# Side-chain swaps in an antibody Fv against archease

The target is archease from an unclassified member of candidate division Zixibacteria, possibly just one domain of the protein: MKSGYKYLDEIAPADQAFEAWGNTLEELFSSCAKATFEVVTDLSKVEPGESIPLKIEAETLEELLYLFLSEIIYLKDTERSLFNKFDLRIEAGKEFRLSGKVSGEKIDSEKHVLKTDVKAVTYHQFQVKKRKDGYYARVVLDL

The starting binder is an antibody Fv with heavy and light variable domains: VH: QVQLVQSGAEVKKPGASVKVSCKASGYTFSNYDLSWVRQAPGQGLEWMGVIWFKGETDYAQKLQGRVTMTTDTSTSTAYMELRSLRSDDTAVYYCARGFLFSMDVWGQGTTVTVSS VL: DIQMTQSPSSLSASVGDRVTITCRASEDIDDVLSWYQQKPGKAPKLLIYAASTLQTGVPSRFSGSGSGTDFTLTISSLQPEDFATYYCQQDYDGPTFGQGTKLEIK

This is the structural model for those sequences.
Amino acid sequence: MKSGYKYLDEIAPADQAFEAWGNTLEELFSSCAKATFEVVTDLSKVEPGESIPLKIEAETLEELLYLFLSEIIYLKDTERSLFNKFDLRIEAGKEFRLSGKVSGEKIDSEKHVLKTDVKAVTYHQFQVKKRKDGYYARVVLDL
Amino acid sequence: QVQLVQSGAEVKKPGASVKVSCKASGYTFSNYDLSWVRQAPGQGLEWMGVIWFKGETDYAQKLQGRVTMTTDTSTSTAYMELRSLRSDDTAVYYCARGFLFSMDVWGQGTTVTVSS
Amino acid sequence: DIQMTQSPSSLSASVGDRVTITCRASEDIDDVLSWYQQKPGKAPKLLIYAASTLQTGVPSRFSGSGSGTDFTLTISSLQPEDFATYYCQQDYDGPTFGQGTKLEIK
Repeated sequence: MKSGYKYLDEIAPADQAFEAWGNTLEELFSSCAKATFEVVTDLSKVEPGESIPLKIEAETLEELLYLFLSEIIYLKDTERSLFNKFDLRIEAGKEFRLSGKVSGEKIDSEKHVLKTDVKAVTYHQFQVKKRKDGYYARVVLDL
Repeated sequence: QVQLVQSGAEVKKPGASVKVSCKASGYTFSNYDLSWVRQAPGQGLEWMGVIWFKGETDYAQKLQGRVTMTTDTSTSTAYMELRSLRSDDTAVYYCARGFLFSMDVWGQGTTVTVSS
Repeated sequence: DIQMTQSPSSLSASVGDRVTITCRASEDIDDVLSWYQQKPGKAPKLLIYAASTLQTGVPSRFSGSGSGTDFTLTISSLQPEDFATYYCQQDYDGPTFGQGTKLEIK
């Protein structure tokens, strides 16, 4: 199955929901990150020139995804950057650990098409599902 | 409001075909999966198949070769065609919108009666 | 196919009773399980998805629990409008429904 995402109808004017999928947890998380940043910009115009390392631990997979998306949104704001490449490793056990890096570049108003800002990820209808054919998530973003 | 409205009841003879329509409103039709589920009189629910949002179809193995599910995105309408009808195809046929591997919005149902 | 077996097939209960309906999967389906309510002549209505998550607009007297192969729908205090047939449905590997549980007034 090819990893990907699709946008769902807005629940309210300031929300954006999506579903995402992947064969592995790493693919799922990358799909969620791409869905998040495609709201902000045209990802085809972003180059992965600079990398920022990440390390996140959580008790549940849902919490790990929530913390991961929250962190990249935070980095978008504090580093004034857009990310389009996500090199992740996820270790699943009694606890979940994510390590890796996110890659992108500083926002350049002459290069990047800025669409809609993403303020936060929410827990509203937040789900991560394991199926026989892969991993799936539903996420609602606060815009 | 999200709504699925199905075509009216049908009476068919064995060997014929039936095509049921399901018109969606209140949401972006092409962003969601849509399933068909039937229920014979006095019986439980039987999943028939799904049209994934990208247009791919998966059918219940029991119905492979007899069923075709299609969409017309310009009219936000899904169709289910069942061929070579038999008396045990007598049922109420529902369309249902997919939501996180469940079915959150259902059409009102279309009664199909197959009798000689 | 993953087979879903509901228990009981039918039950009688009184308003105010606590009612429990179970659903067992023929193999591990994680938490990819939904519960539906159906009244005569009406389409099914989604109650619970992801085994335990209550659908919007569904009264809090309904709850779901379980993971793996064994799942439970509970109605904490039965109301007159709850007399219906209840179905579980998995979609871990292609949707299948349980045979249904008919809840009747005693």

Residues are numbered sequentially along each chain, without an antibody numbering scheme. The target site spans strand residues Tyr5, Lys6, Tyr7, Glu19, Trp21, Gln127, Lys129, Lys130, Arg131, Tyr136, Ala137 and Arg138, and loop residues Leu8, Asp9, Gln125 and Lys132.

Every structure and binding outcome here is computed, not measured. Each mutant is built from and compared with the template, the best design so far. Binder residues are labelled heavy or light.

## Light D93N

Does light D93N increase predicted binding, decrease it or leave it unchanged?

It decreases it. Light Asp93, in CDR-L3, lies against target Lys132 and forms a salt bridge with it. Asparagine is similar in size and keeps the contact, but it is neutral and loses the bridge. The negative charge therefore seems to be what matters, and the aspartate stays.

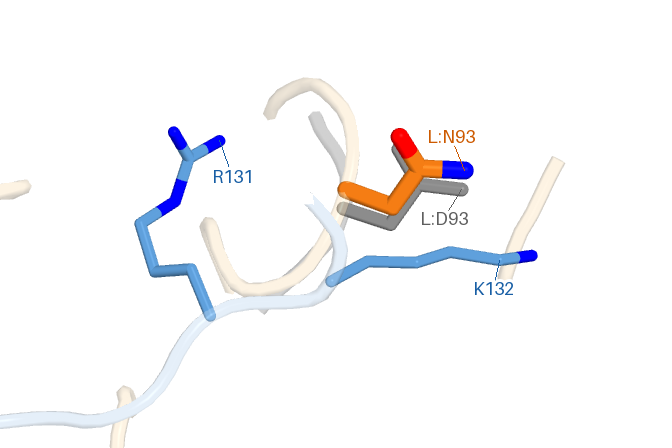
Light D93N near target Arg131 and Lys132, with the old side chain in gray, the new one in orange and target residues in blue. Each close-up shows one of several predicted models, with close polar atoms joined by dashes; the discussion ignores those that don't recur across predictions.

## Heavy L100F

Is the heavy L100F mutant predicted to bind more tightly than the template?

Yes, it is. Heavy Leu100, in CDR-H3, contacts target Gln127 and Arg138. Phenylalanine keeps both and also reaches Glu19, Lys129, Tyr136 and Ala137. A broad, flat ring probably covers this strand surface more fully, resting against the tyrosine and the carbon stems of the long polar side chains. This mutant becomes the template.

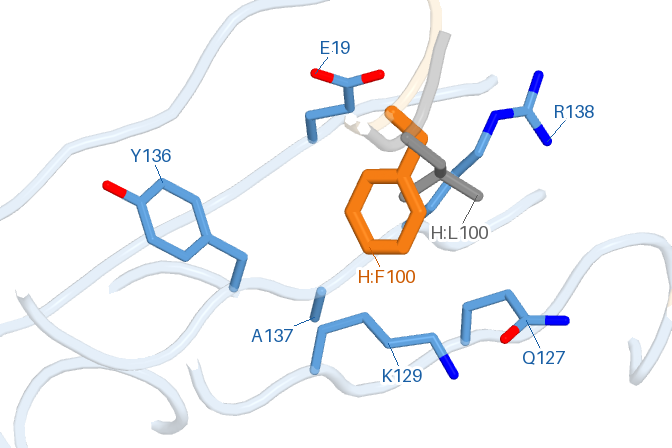
Heavy L100F among target Glu19, Gln127, Lys129, Tyr136, Ala137 and Arg138.

## Heavy N31K

What is heavy N31K likely to do to binding?

It is predicted to enhance it. In the current template, heavy Asn31 of CDR-H1 only grazes target residues Lys6 through Asp9. Lysine rests against Leu8 and forms a salt bridge with Asp9. Its long carbon chain and charged tip appear well matched to a greasy residue beside an acidic one. The swap is carried forward.

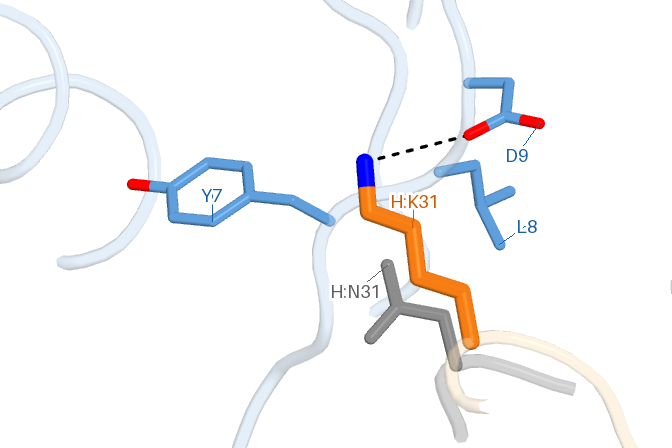
Heavy N31K beside target Tyr7, Leu8 and Asp9.

## Heavy Y27N

Is the heavy Y27N mutant a worse binder than the template in the model?

Yes, far worse. Heavy Tyr27, in CDR-H1, hardly meets target Asp9, and asparagine only skims Asp9 and Glu10. The larger changes are next door: heavy Thr28 loses both its backbone and side-chain hydrogen bonds to Asp9, while heavy Lys31 leaves Leu8 and settles against Asp9. The tyrosine may support the loop shape that positions these neighbours, and it is retained.

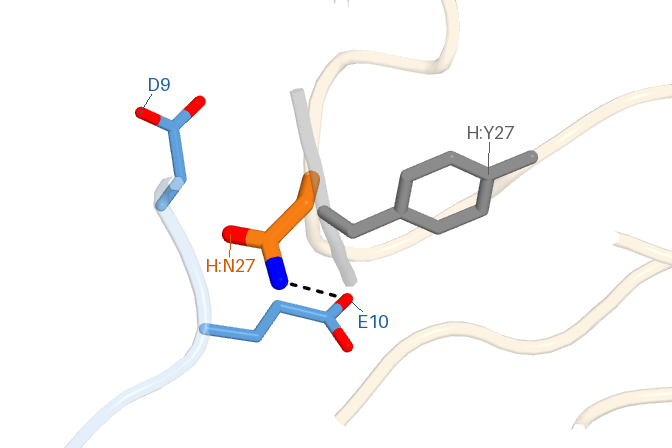
Heavy Y27N near target Asp9 and Glu10.

## Light T53I/Y92I

Does light T53I/Y92I raise, lower or preserve predicted binding?

It lowers it sharply. In the template, light Thr53 of CDR-L2 hydrogen bonds to target Gln127. Light Tyr92 of CDR-L3 lies along Lys130, Arg131 and Lys132, with a backbone-to-backbone hydrogen bond to Lys132. Isoleucine offers neither a hydroxyl nor a flat ring, so either swap could be responsible. The mutant cannot be placed reliably on the target, leaving its contacts unknown, and is dropped.

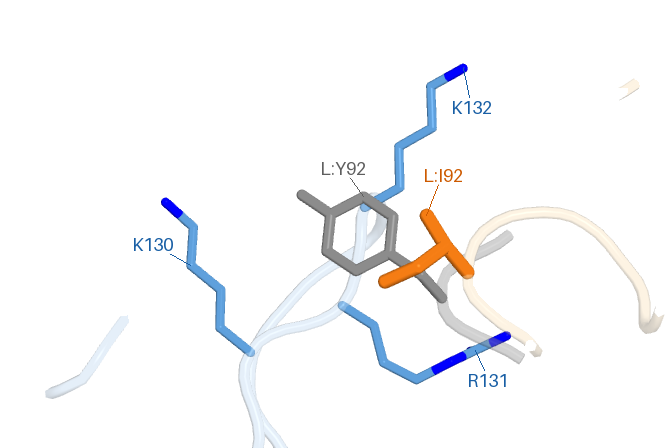
Light Y92I, with the mutant laid onto the earlier design's pose, beside target Lys130, Arg131 and Lys132.

## Heavy Y32F/light D31Y

Does the model have heavy Y32F/light D31Y binding more tightly than the template?

No, predicted binding is much weaker. Heavy Tyr32, in CDR-H1, covers target Leu8 and Asp9 and hydrogen bonds to the Asp9 backbone. Light Asp31, in CDR-L1, touches Lys129 and makes a salt bridge with it. The swaps remove a hydroxyl and a negative charge, plausibly costing both polar links. No trustworthy arrangement of the complex emerges, and the two effects cannot be separated. Neither swap is kept.

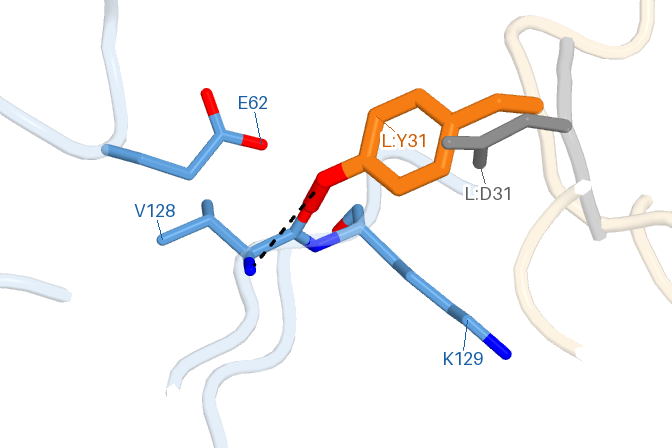
Light D31Y with target Glu62, Val128 and Lys129.

## Heavy F101L

What effect is heavy F101L expected to have on binding?

Probably little or none. Heavy Phe101, in CDR-H3, sits against target Arg131 and Tyr136. Leucine keeps Arg131 and trades Tyr136 for Lys129, while heavy Phe100 gains a backbone hydrogen bond to Glu19. The gains and the loss seem to balance, suggesting that this position does not require a ring. The template stays as it is.

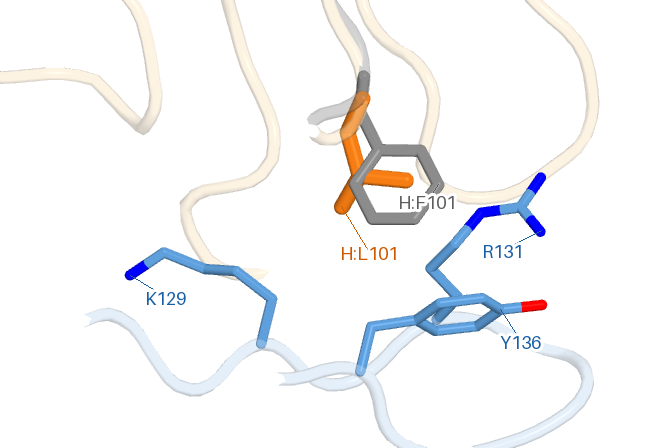
Heavy F101L beside target Lys129, Arg131 and Tyr136.

## Heavy W52K/F101L

Is heavy W52K/F101L predicted to bind worse than the template?

No, it is predicted to bind better. Heavy Leu101 now contacts target Tyr136 as well as Lys129 and Arg131, and the backbone hydrogen bond from heavy Phe100 to Glu19 appears again. At heavy position 52, in CDR-H2, neither tryptophan nor lysine makes lasting contact with the target.

Since F101L alone is about neutral, the gain seems to need W52K, by itself or in combination. The effect may be indirect, as the contacts at position 52 do not explain it. Both swaps enter the template.

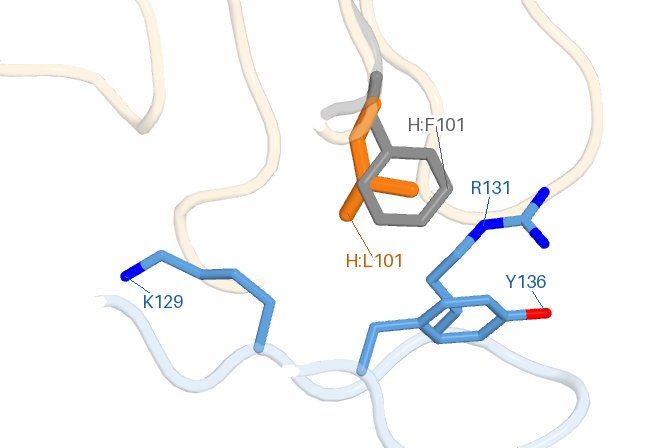
The heavy F101L swap of the double mutant, with target Lys129, Arg131 and Tyr136.

## Heavy F99Q

Does predicted binding go up, go down or hold steady with heavy F99Q?

It goes down a long way. Heavy Phe99, in CDR-H3, rests against target Arg138, and so does glutamine, so the contacts alone do not account for the drop. An aromatic face may suit arginine's flat, charged group better than a flexible amide does, or it may help shape the loop. Phenylalanine remains.

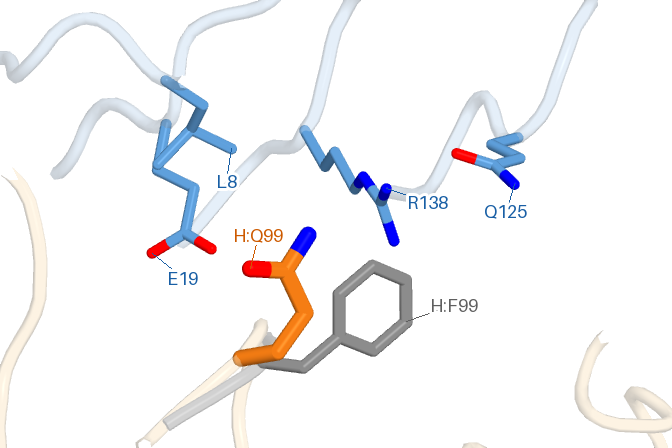
Heavy F99Q near target Leu8, Glu19, Gln125 and Arg138.

## Heavy D33G/F100Y

Is heavy D33G/F100Y expected to hold the target more tightly than the template does?

No, far more weakly. Heavy Asp33, in CDR-H1, forms a salt bridge with target Lys6, which glycine cannot make. Heavy Phe100 is surrounded by Glu19, Gln127, Lys129 and Tyr136 through Arg138, where an added hydroxyl might not fit. Both explanations are tentative, because the swaps come together and the model finds no dependable placement for the mutant. The template is unchanged.

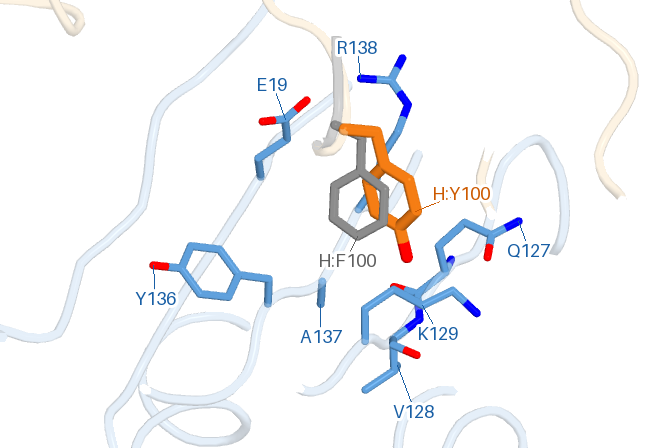
Heavy F100Y, with the mutant laid onto the earlier design's pose, among target Glu19, Gln127, Val128, Lys129, Tyr136, Ala137 and Arg138.

## Heavy F100I

How is heavy F100I likely to affect binding?

It is predicted to diminish it. Isoleucine reaches only target Gln127 and Arg138, as the original leucine did, giving up the ring's wider coverage and the backbone bond to Glu19. Heavy Phe99 also shifts from Arg138 to Gln125, light Thr53 loses its hydrogen bond to Gln127, and light Asp93 comes close to the like-charged target Asp133. Both aliphatic residues seem too small for this spot, so phenylalanine stays.

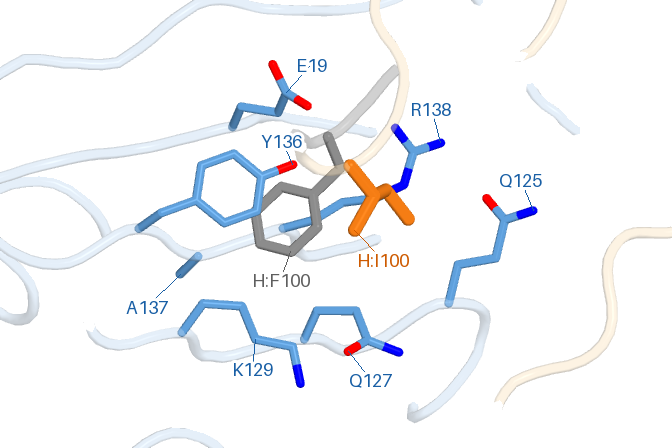
Heavy F100I among target Glu19, Gln125, Gln127, Lys129, Tyr136, Ala137 and Arg138.

## Heavy Y32D/F99L

Does heavy Y32D/F99L bind worse than the template in the prediction?

Yes, by a wide margin. Heavy Asp32 gains a salt bridge to target Lys6 but gives up the tyrosine's contacts with Leu8 and Asp9, including the hydrogen bond. Heavy Lys31 loses Leu8 too. Heavy Leu99 merely brushes Glu19 and Arg138, whereas phenylalanine lay against Arg138. The new bridge apparently cannot offset these losses, though each swap's share is unknown. Both are discarded.

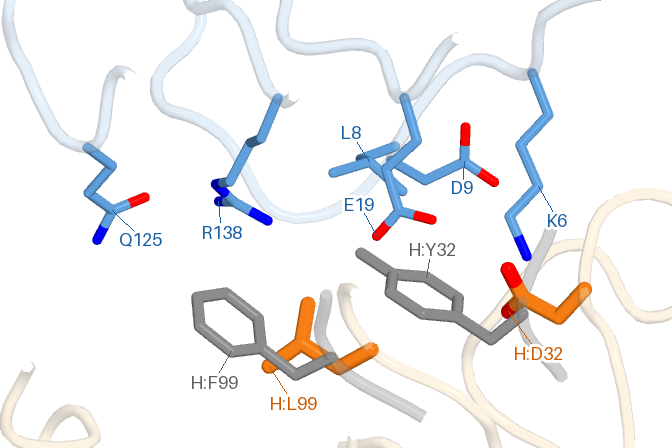
Heavy Y32D/F99L with target Lys6, Leu8, Asp9, Glu19, Gln125 and Arg138.

## Heavy K31V

Is computed binding increased, decreased or unchanged by heavy K31V?

It is greatly decreased. Valine makes a backbone hydrogen bond to target Lys6 but loses lysine's contact with Leu8 and its salt bridge to Asp9. Heavy Tyr32 also stops lying against Asp9. Like the earlier asparagine, valine is short and uncharged, which suggests that this position benefits from reach and positive charge. Lysine is retained.

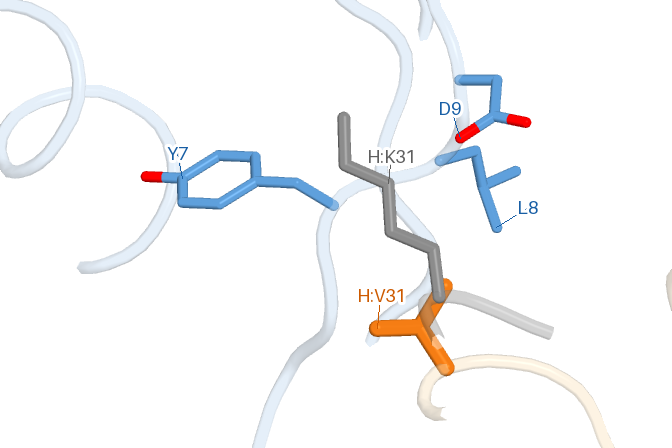
Heavy K31V beside target Tyr7, Leu8 and Asp9.

## Heavy F53L

Does heavy F53L give tighter predicted binding than the template?

No, it gives weaker binding in the model. Heavy Phe53, in CDR-H2, touches both target Lys6 and Trp21, while leucine touches only Lys6. The lost contact between aromatic rings is the likely cost, and the swap is not kept.

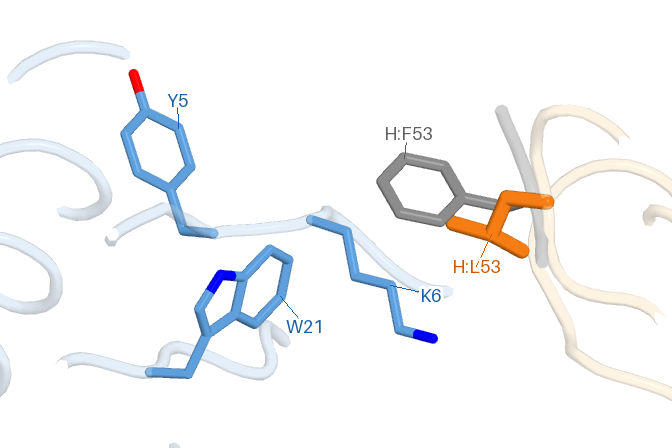
Heavy F53L near target Tyr5, Lys6 and Trp21.

## Light Y92F

What should light Y92F do to predicted binding?

Essentially nothing. Phenylalanine lies along target Lys130, Arg131 and Lys132 just as tyrosine does, and preserves the backbone hydrogen bond to Lys132. The hydroxyl therefore appears dispensable. With no clear gain, the template keeps tyrosine.

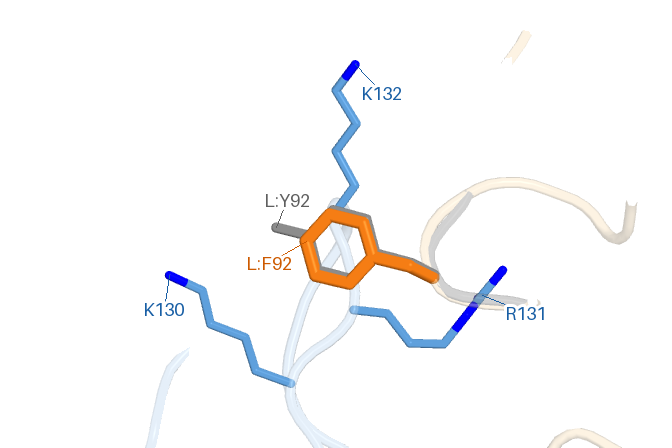
Light Y92F beside target Lys130, Arg131 and Lys132.

## The resulting design

The best design overall carries heavy N31K/W52K/L100F/F101L and the original light chain. It is predicted to bind far better than the starting Fv, with a confidently modelled interface.

Its sequence is: VH: QVQLVQSGAEVKKPGASVKVSCKASGYTFSKYDLSWVRQAPGQGLEWMGVIKFKGETDYAQKLQGRVTMTTDTSTSTAYMELRSLRSDDTAVYYCARGFFLSMDVWGQGTTVTVSS VL: DIQMTQSPSSLSASVGDRVTITCRASEDIDDVLSWYQQKPGKAPKLLIYAASTLQTGVPSRFSGSGSGTDFTLTISSLQPEDFATYYCQQDYDGPTFGQGTKLEIK

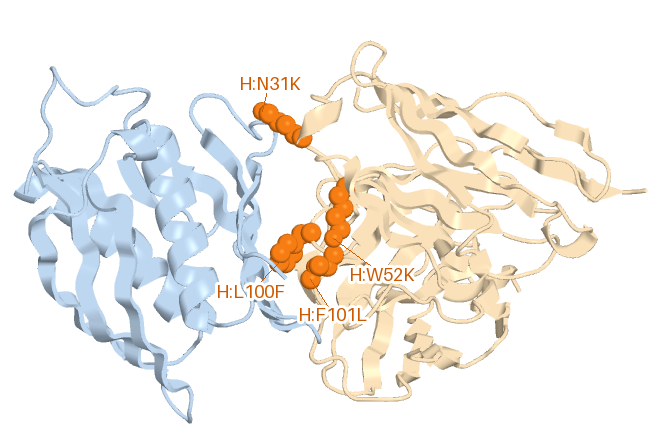
The whole final complex, with the target in pale blue, the binder in pale orange and side chains that differ from the start as orange spheres.

## What does this target want from a binder?

The predictions favor aromatic rings over the target's strands: heavy Phe100 across the patch around Gln127 and Tyr136, heavy Phe99 against Arg138, and heavy Phe53 against Trp21. Heavy position 101 accepts leucine or phenylalanine, and light position 92 accepts tyrosine or phenylalanine. Heavy Lys52 is favored alongside Leu101, for reasons that remain unclear.

At the target's Leu8 and Asp9, they favor a long, positive side chain at heavy position 31, with heavy Thr28 and Tyr32 supplying hydrogen bonds and heavy Tyr27 apparently supporting the loop.

The target's basic residues are met by aspartates: heavy Asp33 at Lys6, light Asp31 at Lys129, light Asp91 at Arg131 and light Asp93 at Lys132. Only the last is tested alone, and there the charge is favored. Light Tyr49 and Thr53 complete the contact with Gln127.

The predictions argue against replacing the rings at heavy positions 27, 53, 99 and 100 with smaller side chains, shortening heavy Lys31 or neutralizing light Asp93. They also caution against assuming that a residue with little target contact is free to change.